Mutating a minibinder against arsenate reductase

The target is arsenate reductase from Hymenobacter.

Target sequence: MKAEMKILVLCTGNSCRSQMLHGYLQQLIPAAQVYSAGVETHGLNPRAVQVMAEDGVDISRHTSNLATEYAAVPFDYVLTVCDHARETCPVLPGAATARRLHHSFPDPAQATGSEADILEAFRATRNQIRAYATDFSRTYRPQPGHTAA

Starting binder: NSRLLKAFNMTFRGNELEVLVFEDAILFFVMYRLESGRIDQGKARISKLKYLREIEKAKTDEEIREILERTLRENEREIFEAARRDFERSQR

Modelled complex:
């Protein structure tokens, strides 16, 4: 049985952006094991669940988890999605050899205005994350060692 | 993948909730205001078929809201204890 590619997605609270990217990556790379976590835990945001469901991705069973819960997992990739998470993430021994990527997305939880305005901010961030996830899935492949002779 | 059918903002006995109705479940997100002013949420999931069947038969959003209010009344302990546990997990 081939080893599965293991991906960790990090943001501050593991409530919105990392949850959205988690959902898309798991859909786009079904063979991968995708995890998401935060340096804090703020709970799964219902607006993130709503806008992801609008695009056919069900994250309703996700939880908000601390990065340290996954300290021993041998990650191939660590993706940080906000500057605070990149700057403050504790050392994870299992991620010592992981390839690290960073892309800061707008924080939709900071949006103000009507309910419609807030949902549009969630959709806008979701769309950027979907585009990033799509590009990642086309660029990075599981099991890079399988092709080495 | 379950499809999202409707979303509601509701108040129940002084609690603010966002409720997401999927084909196979109702998700109740209970809002908790922290001392910092941030609002975090706790999630409870109800998959009881009787409520899902009633929602499927409903013709208006108001009928669905009435079903959701009854679901909250009839399952108050289960929903609020599950949401509280989920919220408290995030505070550790």
């Amino acid at each position: 049985m081939k080893a599965e590619m293991k991906i960790l997605v990090l943001c501050t609270g593991n409530s919105c952006r990392s949850q959205m990217l988690h959902g898309y990556l798991q859909q786009l790379i079904p063979a991968a094991q995708v995890y998401s976590a935060g340096v804090e835990t703020h709970g799964l945001n219902p607006r993130a669940v709503q806008v992801m469901a609008e695009d056919g991705v069900d994250i309703s069973r996700h939880t908000s988890n601390l990065a340290t819960e996954y300290a021993a997992v041998p990650f191939d990739y660590v993706l940080t999605v906000c500057d605070h998470a990149r700057e403050t993430c504790p050392v994870l021994p299992g991620a010592a050899t992981a390839r690290r990527l960073h892309h800061s997305f707008p924080d939709p939880a900071q949006a103000t205005g009507s309910e419609a305005d807030i949902l549009e901010a969630f959709r806008a961030t979701r769309n950027q994350i979907r585009a990033y996830a799509t590009d990642f899935s086309r660029t990075y492949r599981p099991q890079p060692g399988h092709t080495a002779a | 993948n379950s499809r999202l059918l409707k979303a509601f903002n509701m108040t129940f006995r002084g609690n603010e909730l966002e409720v997401l109705v999927f084909e196979d479940a109702i998700l109740f997100f209970v809002m908790y205001r922290l001392e910092s002013g941030r609002i975090d949420q706790g999630k409870a999931r109800i998959s009881k078929l009787k409520y899902l069947r009633e929602i499927e038969k409903a013709k208006t959003d108001e009928e669905i809201r009435e079903i959701l209010e009854r679901t909250l009344r009839e399952n108050e302990r289960e929903i609020f204890e599950a949401a509280r546990r989920d919220f408290e997990r995030s505070q550790r």

All structures and outcomes here are computational predictions, and none comes from an experiment.

1. Binder Gln41, on the fourth strand, rests against target Pro46. Would Gln41Glu make the complex more or less stable? Prediction: less stable, so the starting design remains the running best. No reliable binding arrangement emerges. The side chain hardly changes shape, which suggests that charge is costly beside the nonpolar proline ring.

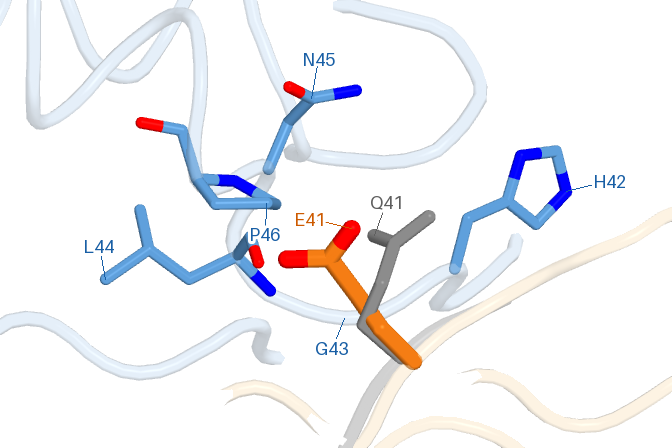
Gln41Glu overlaid on the earlier pose near target His42 to Pro46, with the old side chain gray, the new one orange and target residues blue. The close-ups each come from a single predicted structure, whose polar contacts are dashed; the description keeps to bonds found in a majority of the models.

2. Binder Arg89, in the second helix, grazes target Thr41 and Thr63. Does Arg89Met affect binding at all? Prediction: not really, and it is set aside. Methionine makes no lasting contact, but the arginine probably had little to lose.

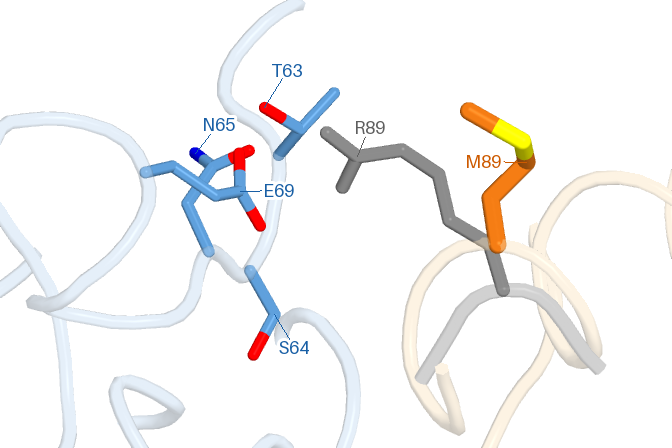
Arg89Met with target Thr63, Ser64, Asn65 and Glu69.

3. Binder Leu4, in the N-terminal loop, lies against target Gln50 and Ala53. Does Leu4Met bring stronger binding? Prediction: no, it roughly matches the running best, which stays. Methionine keeps the same partners, while binder Leu20 reaches target Pro46 and binder Phe22 reaches target Ser60. Either hydrophobic side chain seems adequate here.

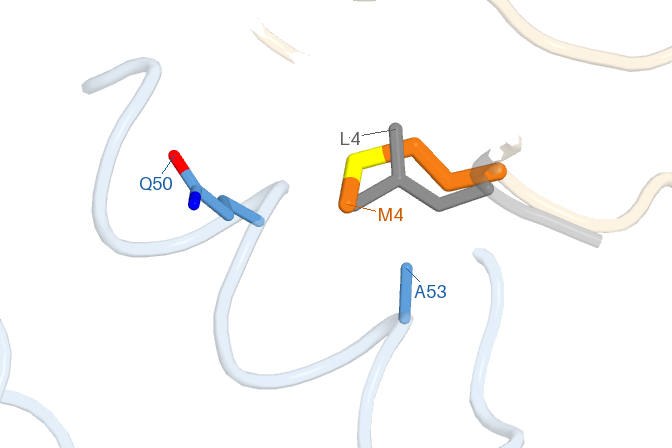
Leu4Met with target Gln50 and Ala53.

4. Binder Lys43, on the fourth strand, hydrogen-bonds to the backbone of target Ser60 and His62. Does Lys43Glu help the binder stick? Prediction: no, binding is far worse, and the mutation is dropped. The variant finds no dependable placement. Lysine likely donates its hydrogen bonds to carbonyl oxygens, which a carboxylate would repel.

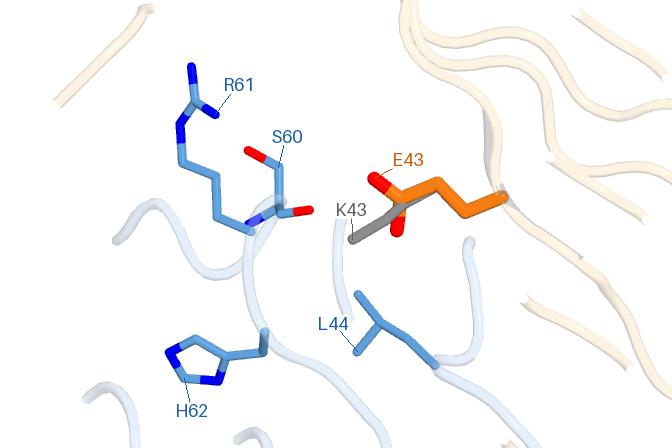
Lys43Glu overlaid on the earlier pose, with target Leu44, Ser60, Arg61 and His62.

5. Binder Gln91, in the C-terminal loop, brushes target Thr41. Does Gln91Arg make a better binder? Prediction: yes, and this variant becomes the running best. Arginine also only brushes Thr41, but a backbone-to-backbone hydrogen bond appears between binder Gln41 and target His42. The benefit may be indirect, since the arginine's own contact does not explain it.

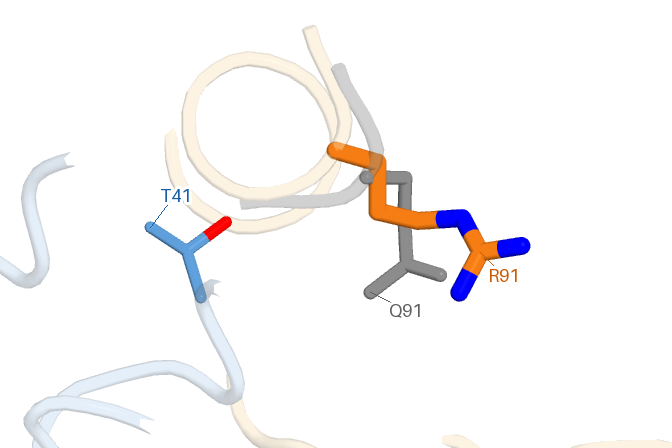
Gln91Arg with target Thr41.

6. Binder Gln41 now has that backbone bond to target His42 as well as its contact with Pro46. Is Gln41Arg a gain-of-affinity mutation? Prediction: no, affinity falls sharply, and glutamine stays. The complex cannot be modelled with confidence. With glutamate also unfavorable, this site appears to prefer a neutral residue, and arginine's bulk may add to the cost.

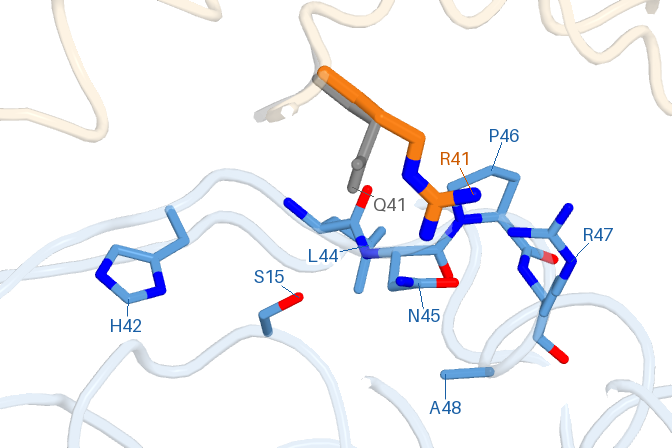
Gln41Arg overlaid on the earlier pose, with target Ser15, His42 and Leu44 to Ala48.

7. Binder Lys50, in the first helix, has no persistent contact with the target. Would Lys50Glu make the complex more or less stable? Prediction: more stable, and the mutation joins Gln91Arg in the running best. Glutamate makes no persistent contact either, so the interface offers no explanation. A change in the binder's overall charge or helix stability is possible.

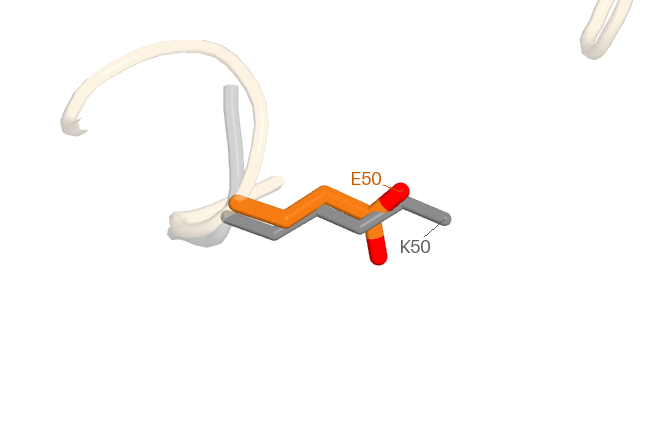
Lys50Glu, with no target residue near enough to draw.

8. Binder Arg38, on the fourth strand, forms a salt bridge with target Glu40 and both touches and hydrogen-bonds to target His42. Does Arg38His affect binding? Prediction: yes, it weakens it, so arginine stays. Histidine still touches His42 but makes neither polar interaction, although binder Asp40 gains a hydrogen bond to His42. The shorter, mostly neutral ring probably cannot replace arginine's reach and charge.

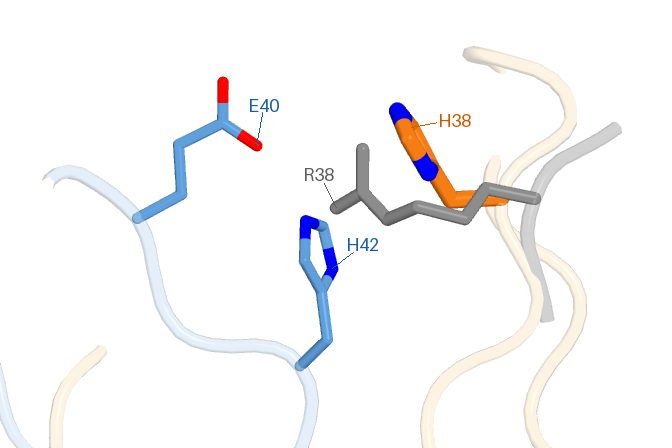
Arg38His with target Glu40 and His42.

9. Binder Arg45, on the fourth strand, lies against target Arg61, bringing positive charges close together. Does Arg45Leu bring stronger binding? Prediction: no, binding weakens greatly, and the running best stands. No trustworthy pose is found. Arginines can stack despite their like charges, and losing such a contact may outweigh any relief from repulsion.

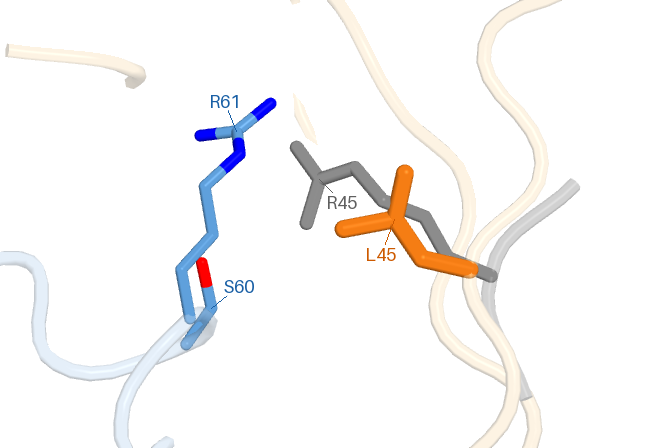
Arg45Leu with target Ser60 and Arg61.

10. Binder Asn1, at the tip of the N-terminal loop, skims target Asp58. Does Asn1Ser help the binder stick? Prediction: no, binding stays roughly where it was, and asparagine is retained. Serine's contact with Asp58 is just as faint, perhaps because the chain end is mobile.

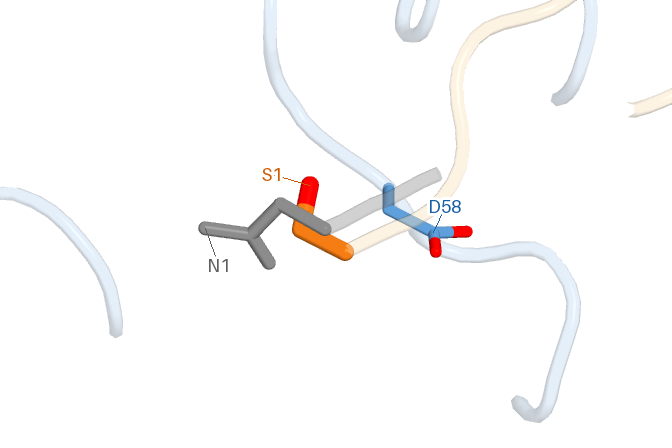
Asn1Ser with target Asp58.

11. Binder Asp40, on the fourth strand, sits against target His42. Does Asp40Glu make a better binder? Prediction: no, a worse one, and it is discarded. Glutamate still meets His42, but binder Arg38 loses its salt bridge to target Glu40, and binder Gln41 loses its backbone bond to His42. The extra methylene may spoil the local fit, though the lost bonds need not be the cause.

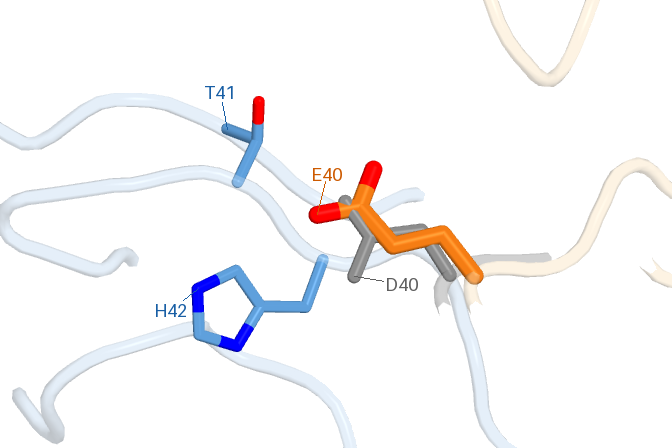
Binder Asp40Glu with target Thr41 and His42.

12. Binder Glu18, on the second strand, touches target Pro46 and Arg47, and in the starting design it lay near target Glu115. Is Glu18Met a gain-of-affinity mutation? Prediction: yes, affinity improves, and the running best takes it on. Methionine keeps the contacts with Pro46 and Arg47. It plausibly suits the proline ring and the aliphatic part of the arginine, while removing any repulsion from Glu115.

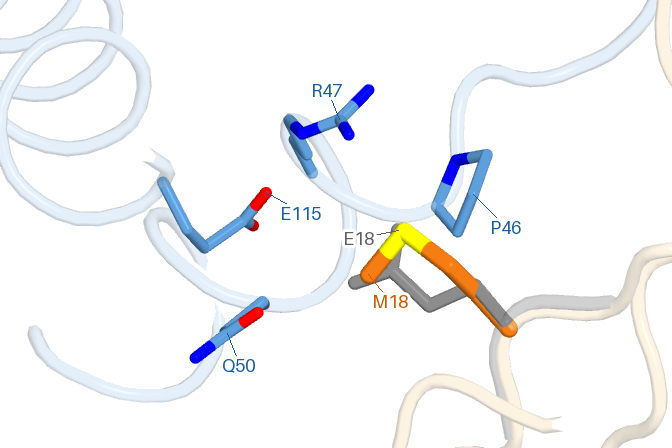
Glu18Met with target Pro46, Arg47, Gln50 and Glu115.

13. Binder Lys43 still hydrogen-bonds to the backbone of target Ser60 and His62. Would Lys43Arg make the complex more or less stable? Prediction: about equally stable, so lysine stays. Arginine preserves those bonds, suggesting that either positive donor serves. The binder's Arg38 salt bridge and Gln41 backbone bond disappear without a clear penalty, so their loss alone may not explain the Asp40Glu result.

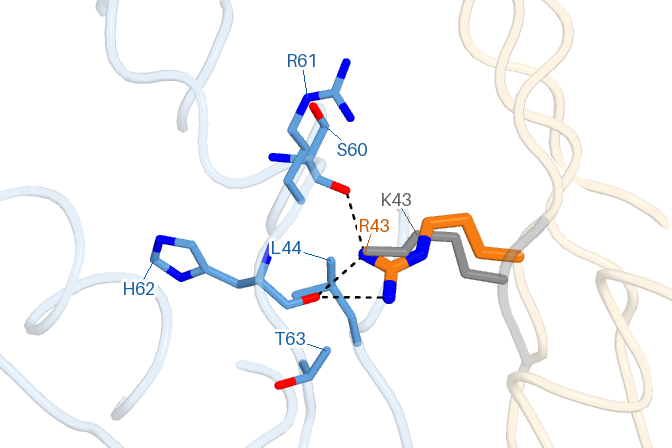
Lys43Arg with target Leu44 and Ser60 to Thr63.

14. Binder Phe29, on the third strand, nestles against target Leu44, Pro46 and Val49. Does Phe29Tyr affect binding? Prediction: yes, it weakens it severely, and phenylalanine stays. The variant has no convincing docked arrangement. This hydrophobic patch likely offers the added hydroxyl neither room nor a hydrogen-bond partner.

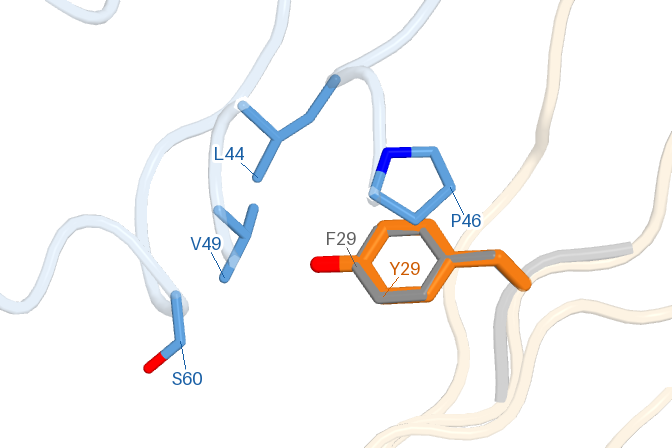
Phe29Tyr overlaid on the earlier pose, with target Leu44, Pro46, Val49 and Ser60.

15. In the current running best, binder Asn1 lies against target Asp58. Does Asn1Arg bring stronger binding? Prediction: no, binding is about the same, and the mutation is not kept. Arginine only grazes Asp58 and forms no salt bridge. As with serine, a loose chain end may make the choice of side chain unimportant.

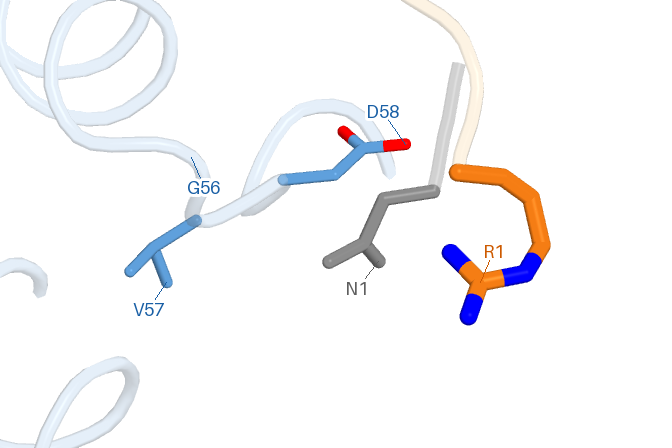
Asn1Arg with target Gly56, Val57 and Asp58.

The best design overall is Glu18Met+Lys50Glu+Gln91Arg. It has a confidently modelled interface and is predicted to bind far better than the starting design.

Final binder: NSRLLKAFNMTFRGNELMVLVFEDAILFFVMYRLESGRIDQGKARISKLEYLREIEKAKTDEEIREILERTLRENEREIFEAARRDFERSRR

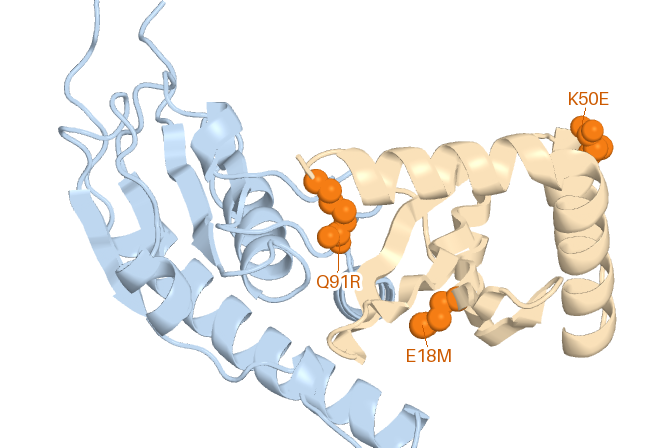
The final complex, with the target pale blue, the binder pale orange and the mutated side chains as orange spheres.

The predictions favor a binder that covers the target's Leu44, Pro46, Val49 and Ala53 with hydrophobic side chains. Binder Phe29 is central and is best left without a hydroxyl. Leu20, Phe22 and Leu27 extend this surface toward target Ser60, though none was varied. Binder position 18 prefers methionine to glutamate, and position 4 accepts leucine or methionine.

Along the binder's fourth strand, the predictions favor polar side chains: Arg38 and the short Asp40 beside target His42, neutral Gln41 against target Pro46, lysine or arginine at 43 for the backbone of target Ser60 and His62, and Arg45 against target Arg61. They argue against histidine at 38, glutamate at 40, either charge at 41, an acid at 43 and leucine at 45.

At the binder's edges, position 1 is tolerant. Arg89 forms a salt bridge with target Glu69 in the final model, although replacing it earlier made little difference. The predictions also favor binder Arg91, which ends up hydrogen-bonded to the backbone of target Thr41, and binder Glu50, whose benefit no contact explains.